The starting design is a 76-residue helical minibinder that lies against a nucleotidyltransferase family protein from an unclassified Bacillus.

Target sequence: MSIEFIQALYDQSCPLPENPNDYQSVLEDIEYFQLSATVYHLLKQQGRPKQTPDFFQNRLQQEYQQVFYNNLYIKNQLNLILDTFETNGIPTIPLAETYFGHFSARRTTDIDLLIRKDDMEKAVECVKSLGYTIERNYAPYMYHYTFSRMIPHSPVPLTIDYIGIFLKKYIKS

Starting binder sequence: SKERLKYANAINKLFAARVEFEIGEVEAYMKEDTSGLSDKQREARKKRSEAYLAKLKAELKEIEEKIKEQEEAIAQ

Modelled complex:
Amino acid sequence: MSIEFIQALYDQSCPLPENPNDYQSVLEDIEYFQLSATVYHLLKQQGRPKQTPDFFQNRLQQEYQQVFYNNLYIKNQLNLILDTFETNGIPTIPLAETYFGHFSARRTTDIDLLIRKDDMEKAVECVKSLGYTIERNYAPYMYHYTFSRMIPHSPVPLTIDYIGIFLKKYIKS
Amino acid sequence: SKERLKYANAINKLFAARVEFEIGEVEAYMKEDTSGLSDKQREARKKRSEAYLAKLKAELKEIEEKIKEQEEAIAQ
Repeated sequence: MSIEFIQALYDQSCPLPENPNDYQSVLEDIEYFQLSATVYHLLKQQGRPKQTPDFFQNRLQQEYQQVFYNNLYIKNQLNLILDTFETNGIPTIPLAETYFGHFSARRTTDIDLLIRKDDMEKAVECVKSLGYTIERNYAPYMYHYTFSRMIPHSPVPLTIDYIGIFLKKYIKS
Repeated sequence: SKERLKYANAINKLFAARVEFEIGEVEAYMKEDTSGLSDKQREARKKRSEAYLAKLKAELKEIEEKIKEQEEAIAQ
């Protein structure tokens, strides 16, 4: 296992590996850890992507674009949900993780919303009207639901497996 | 082995970089114009952003401590 590539990212006095086989091993590892977008972003910040083999650059760019489009899709779904809730008079607070697009970091897979206990049934109908399916209903006193949506055959390969609704902040205890 | 420690250390440096990018995104979000929000919305947005930023900074600190431990073990 070659770590020389990662070391060169952090110490630019270290040369990037010249052997293409080192890049295949690095690529497999960063894909396993879901760090491809991070590595691509670091290389771009340093102005160095063209100093790596074409197959490595192309794969990283493809994976970066997939993370970008996935996070854009999730942000658009969040906006649709928030607009629908506003139209139906449902105040909601997205958790901070849900607000942030992570174009350079990691793929986001969740939308987490805080909804008042009294609005729960209406909120469930709202997200169902947007094409979401109820996956999980936790204990009734927790008012916790998980929803999901899949868009098969999309030209953008983004899948949202669930949407969680958390009401603890609005539940009188 | 020392070689496995060097590998884990390098991977943890990439995880730290990812968290640093996330922190930067949260900080930029916190600087966005909120003049269109009510006072309650603005305060809720601020509290949640601060809580998430604190969570990310704690995560970064944990990763940095692990990196330091690994570097000390490698040096032995």

The binder's first helix makes most of the contacts. Its A10, I11, L14 and F15 cover a hydrophobic patch formed by target I6, F33, L35 and V39, while its R18 and F21 flank target T38. Its second helix meets the target around L95 to R106. All structures and effects on binding described here come from prediction, not from laboratory tests. Each variant is built on the best design so far, the incumbent, and compared with it.

The first variant combines A10G, F15I and E22F. A10 touches target I6, F15 rests on target F33 and L35, and E22 contacts target H102 and forms a salt bridge with R106. The predicted outcome is a large loss of binding. No reliable pose emerges, so the cause is uncertain, though glycine may loosen the helix and phenylalanine cannot keep the salt bridge.

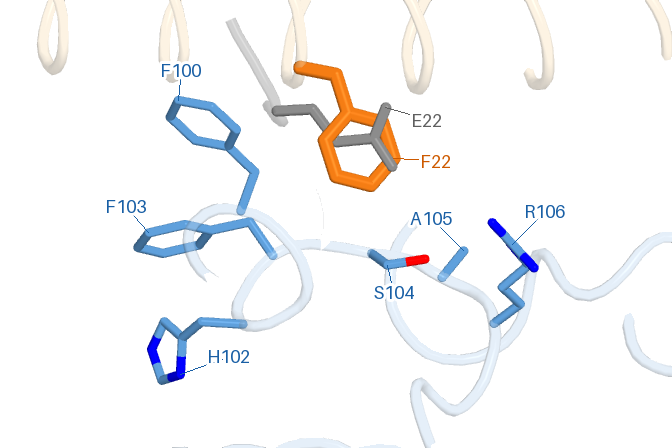
E22F is shown near target H102, F103 and R106, with the old side chain gray, the new one orange and target residues blue. Each close-up shows one of several predicted models, with close polar atoms joined by dashes; only those that persist from model to model count as bonds in the text.

A10L and Y29E alter the alanine beside target I6 and a tyrosine lying against target Y99 and F100. In this variant, the binder's modelled hold is stronger, and it becomes the incumbent. L10 reaches target I3, I6 and Q7, and E29 pairs with target K75. Fuller hydrophobic packing and the new salt bridge could each contribute.

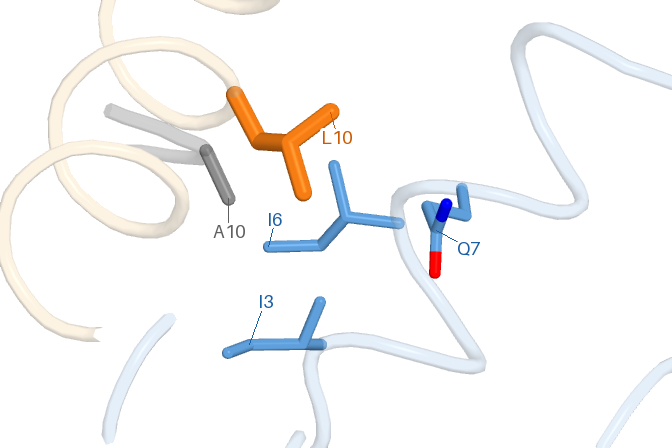
A10L is shown with target I3, I6 and Q7.

Here Y7I, A51E and E59L are examined. Y7 packs against target I3 and F33 and hydrogen-bonds to D29, A51 has no steady partner, and E59 pairs with target R106. Predicted binding is greatly diminished. The complex cannot be placed with confidence, but removing two polar links at once is a plausible cause.

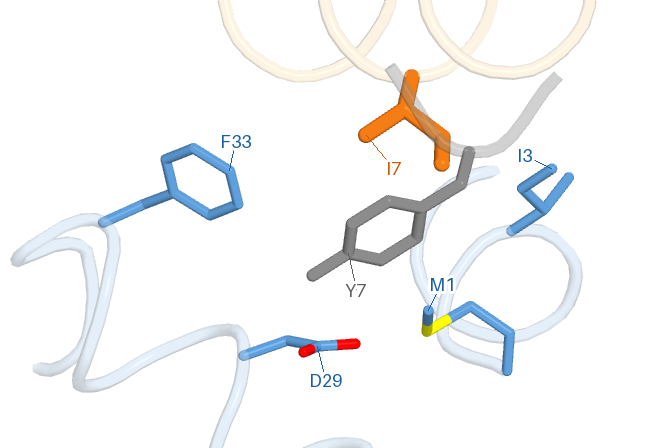
Y7I is shown with target M1, I3, D29 and F33.

F15K, R18Q and F21L change three neighbouring turns of the first helix. F15 covers target F33 and L35, R18 hydrogen-bonds to the backbone of target F33 and Q34, and F21 touches target T38, H41, L42, Q45 and F103. The computed affinity is roughly conserved, and the incumbent stays. K15 only grazes the patch and L21 keeps just target T38 and H41. Q18, however, adds a hydrogen bond to T38 and removes a positive charge near target R106, which may compensate.

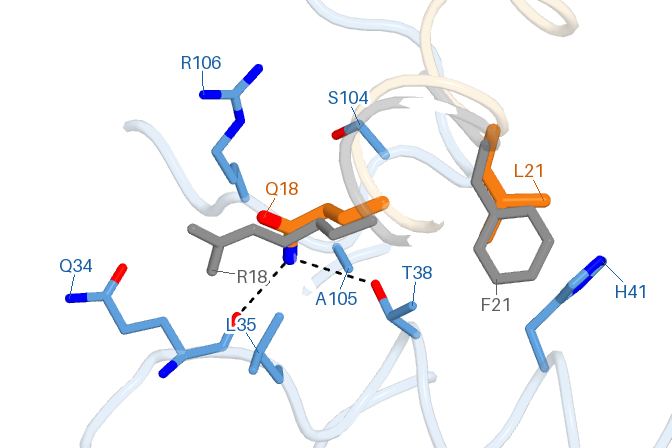
R18Q and F21L are shown with target Q34, T38, H41 and R106.

E3Q and Q41L replace a glutamate touching target I3 and a glutamine that skims target D83 and E86. The outcome is no real change in predicted binding, so neither is kept. Q3 retains its contact and L41 settles against both acids, but binder E25 and R48 lose aromatic contacts, perhaps cancelling any benefit.

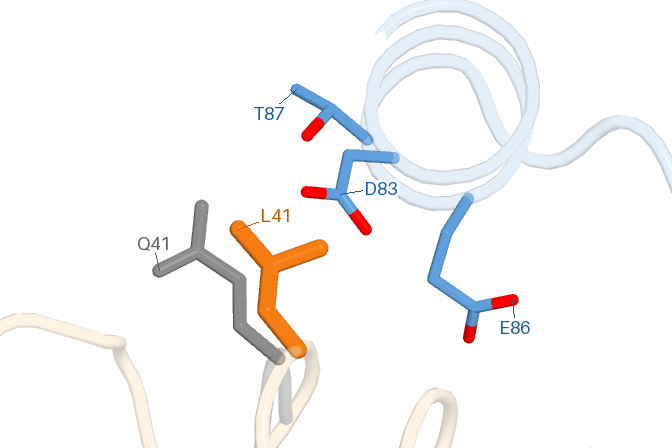
Q41L is shown with target D83, E86 and T87, the old binder laid onto the new pose.

The next variant carries L14R, F21L and E29P. L14 sits among target I6, Y10, L35 and V39, F21 lies across target T38 and its neighbours, and E29 pairs with target K75. The binder's predicted hold is far weaker, with no dependable pose. Since F21L was tolerated earlier, suspicion falls on the charge placed in a hydrophobic pocket and on proline, which disrupts helices.

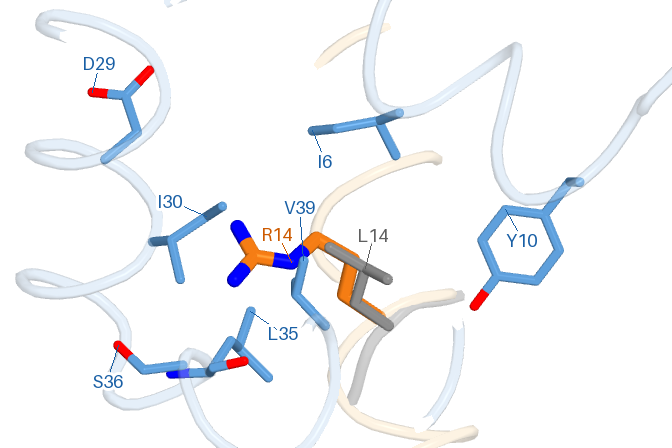
L14R is shown among target I6, Y10, L35 and V39, the variant laid onto the earlier design's pose.

Now K6L and E22Q are examined. K6 touches target I3 and Q7, while E22 by now only brushes target F100, S104 and A105. Computed binding is enhanced, and both mutations pass into the new incumbent. L6 stays on target I3, and Q22 packs against target F103 and hydrogen-bonds to its backbone. An amide can donate a hydrogen bond where a carboxylate cannot, which may suit this loop, though leucine could share the credit.

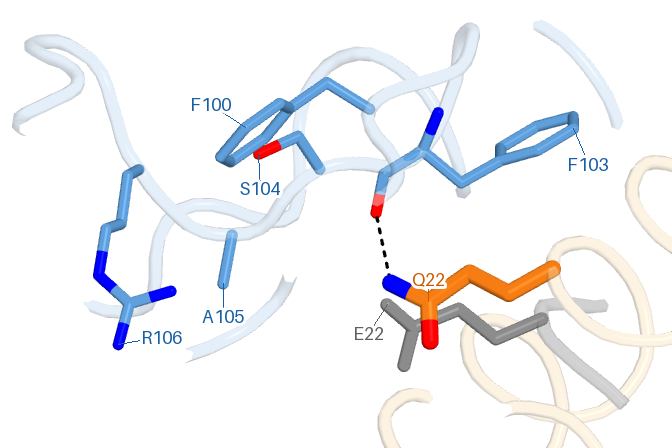
E22Q is shown with target F100, F103, S104, A105 and R106.

E3L and I11V change the residues that contact target I3 and F33, respectively. Introduced together, they give a predicted affinity that is severely compromised. L3 still meets target I3, but V11 no longer reaches F33, and binder Y7 loses both F33 and its hydrogen bond to target D29. Removing one methyl group may unsettle this whole cluster, although E3L cannot be excluded.

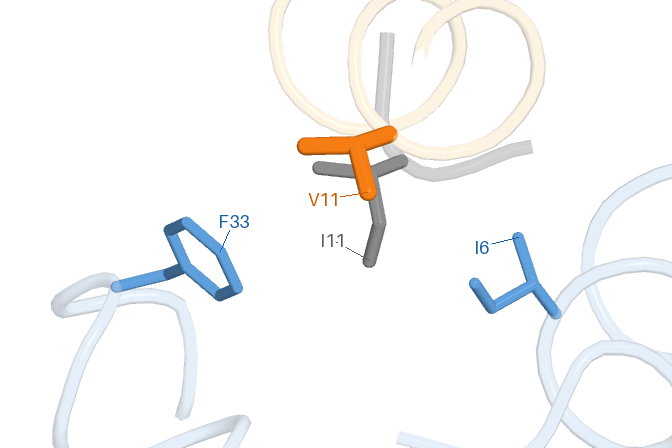
I11V is shown with target I6 and F33.

E25M, E29A and R48M remove three charges. E25 hydrogen-bonds to target Y99 and H102, E29 pairs with target K75, and R48 rests on target L82. The computed outcome is a large loss of binding. The pose shifts, M25 and A29 find no steady partners, and M48 merely grazes target P94. The two glutamates probably help fix the helix through polar bonds that their replacements cannot make.

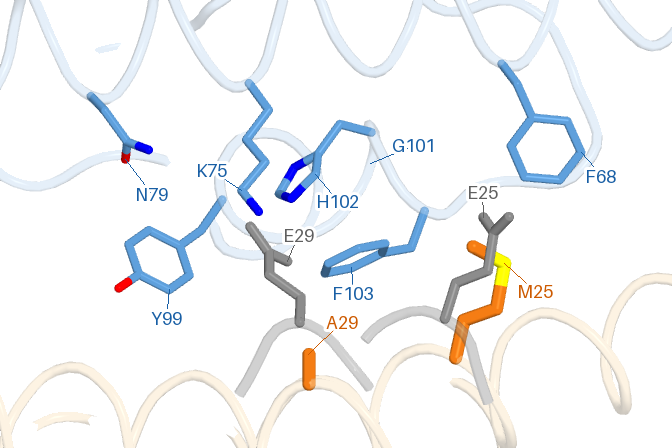
E25M and E29A are shown with target K75, Y99, H102 and F103.

L6F and L14E replace one leucine on target I3 and another lying among target I6, Y10 and L35. In this variant, the modelled hold is much weaker, and no trustworthy pose is found. Both charges tried at binder position 14 now accompany large losses, suggesting that the pocket needs a nonpolar occupant, though neither was tested alone.

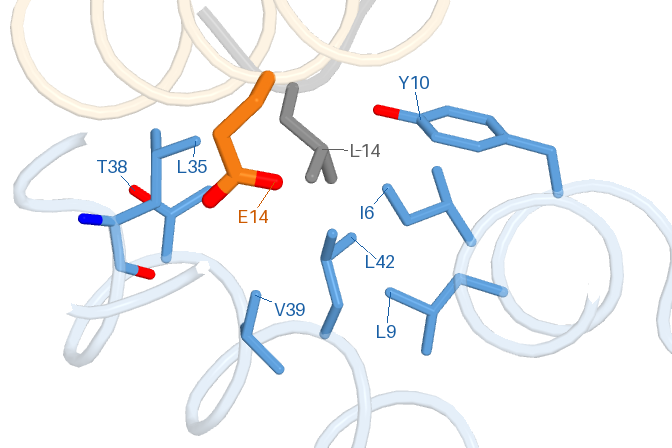
L14E is shown among target I6, Y10, L35 and V39, the variant laid onto the earlier design's pose.

Here K13I, F15D and R45K are examined. K13 packs and hydrogen-bonds with target Y10, F15 covers target F33 and L35, and R45 touches target N79 and pairs with D83. Predicted binding is sharply diminished, leaving no credible pose to inspect. Lysine was tolerated at binder position 15, but aspartate is shorter, less greasy and poorer in helices. Either accompanying mutation could also be responsible.

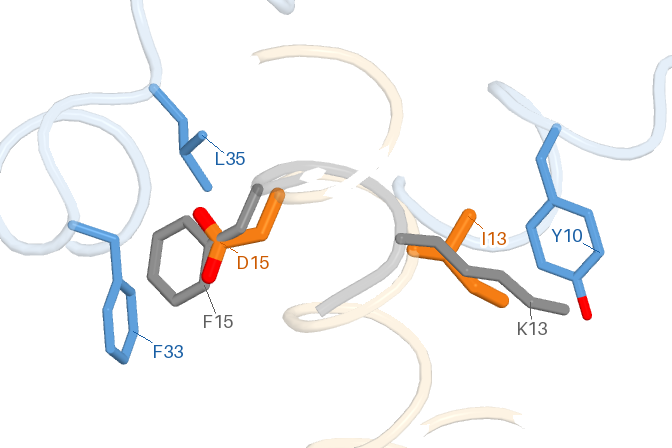
K13I and F15D are shown with target Y10, F33 and L35.

K13N, E25N and K55R act on the lysine at target Y10, the glutamate bonded to target Y99 and H102, and a lysine that skims target A96 and E97. Together they give a computed affinity that is compromised. N13 still touches target Y10 but loses the hydrogen bond, N25 keeps only target H102, and R55 rests on target A96. Binder Q22 also loses its backbone bond, so asparagine may be too short to hold the loop.

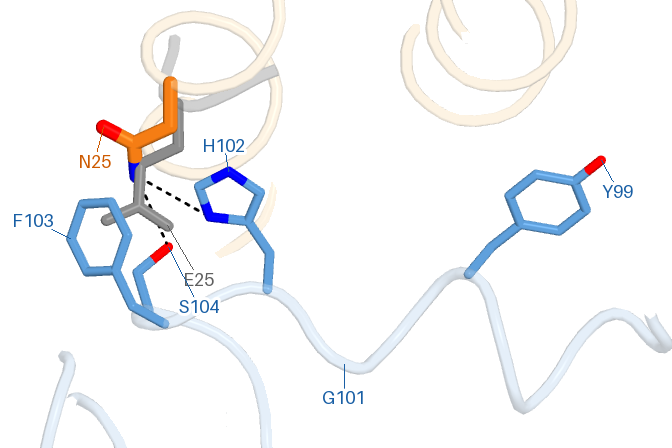
E25N is shown with target Y99, G101, H102, F103 and S104.

F15I and R18Q revisit the phenylalanine on target F33 and L35 and the arginine that bonds to the backbone of target Q34 and packs on L35, T38, F103 and A105. The outcome is no real change in modelled binding, and the incumbent stands. I15 keeps target L35, while Q18 trades the backbone bond for one to target T38. Both positions appear to have some latitude, and F15I is unlikely to explain the first variant's loss by itself.

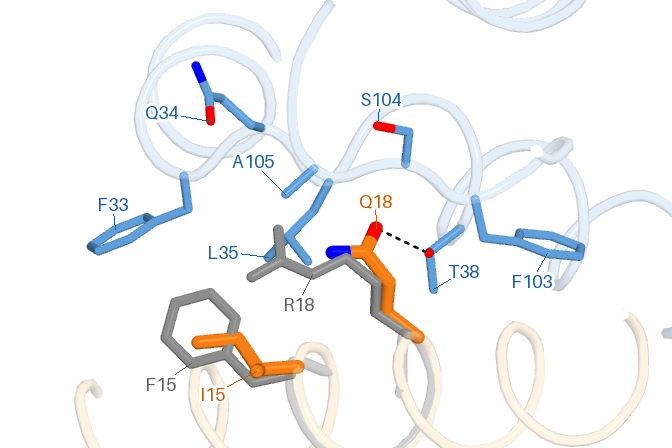
R18Q and F15I are shown with target F33, Q34, L35 and T38.

Another variant brings together E3R, N9H and Q41V. E3 touches target I3, N9 has no steady contact, and Q41 now packs on target D83 and E86, with hydrogen bonds to T87 and the D83 backbone. The binder's predicted hold is stronger, making this the incumbent. R3 adds a salt bridge to target E4, and H9 has no steady partner. V41 keeps the packing without the hydrogen bonds, while binder K40 gains one to the target E86 backbone. The new charge pair is a likely contributor, but its effect is not isolated.

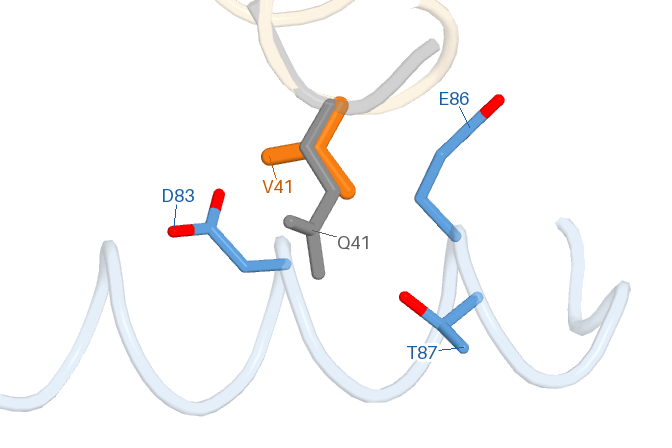
Q41V is shown with target D83, E86 and T87.

Here R18N, V26T and E29L are examined. R18 bonds to the backbone of target F33 and Q34, V26 touches target Y99, and E29 pairs with target K75. Computed binding is greatly diminished. The pose shifts: N18 bonds to target T38 instead, T26 leaves Y99, and L29 packs on target L72 and K75 without a salt bridge. Binder F21 also slips off target T38 and L42, suggesting that the helix has lost its usual seat.

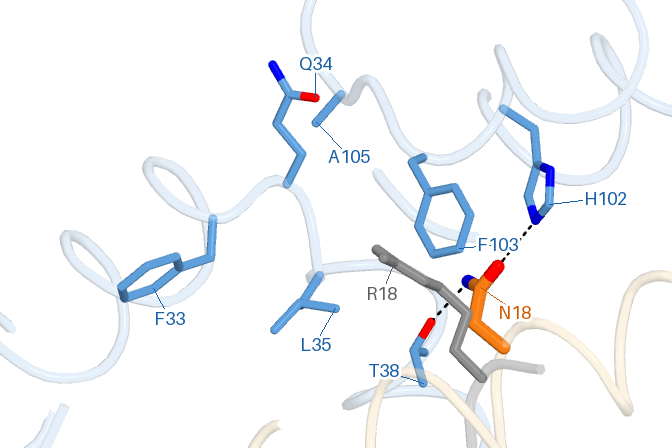
R18N is shown with target F33, Q34, L35, T38 and F103.

The best design overall carries E3R, K6L, N9H, A10L, E22Q, Y29E and Q41V. It is predicted to bind far better than the starting design, with a confidently modelled interface.

Final binder sequence: SKRRLLYAHLINKLFAARVEFQIGEVEAEMKEDTSGLSDKVREARKKRSEAYLAKLKAELKEIEEKIKEQEEAIAQ

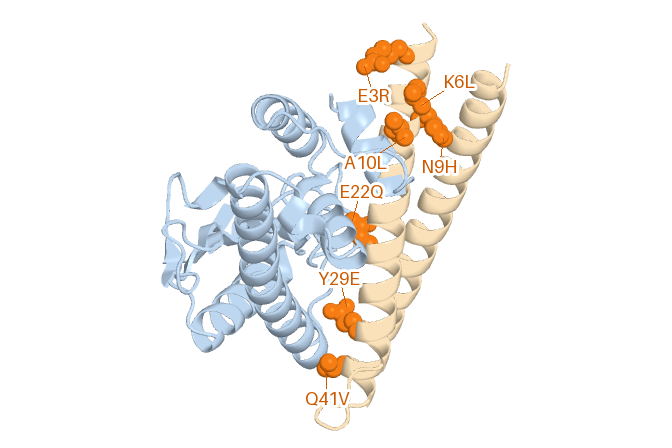
The final complex is shown with the target pale blue, the binder pale orange and the changed side chains as orange spheres.

The predictions favor a binder whose first helix covers the target's hydrophobic patch with leucines at 6, 10 and 14, isoleucine at 11, and a tyrosine at 7 that also bonds to target D29. Around this core they favor matched polar partners: arginine at 3 for target E4, glutamine at 22 and glutamate at 25 for the target's H102 and F103, and glutamate at 29 for target K75. On the second helix, binder R45 and R48 pair with target D83. Binder positions 15, 18 and 21 are more forgiving, accepting isoleucine or lysine, glutamine, and leucine, respectively, in the combinations tried.

The changes to avoid, all inferred from variants with several mutations, are a charge at 14, smaller side chains at 7 or 11, aspartate at 15, asparagine at 18, loss of either glutamate at 25 or 29, and glycine or proline within the contact helix.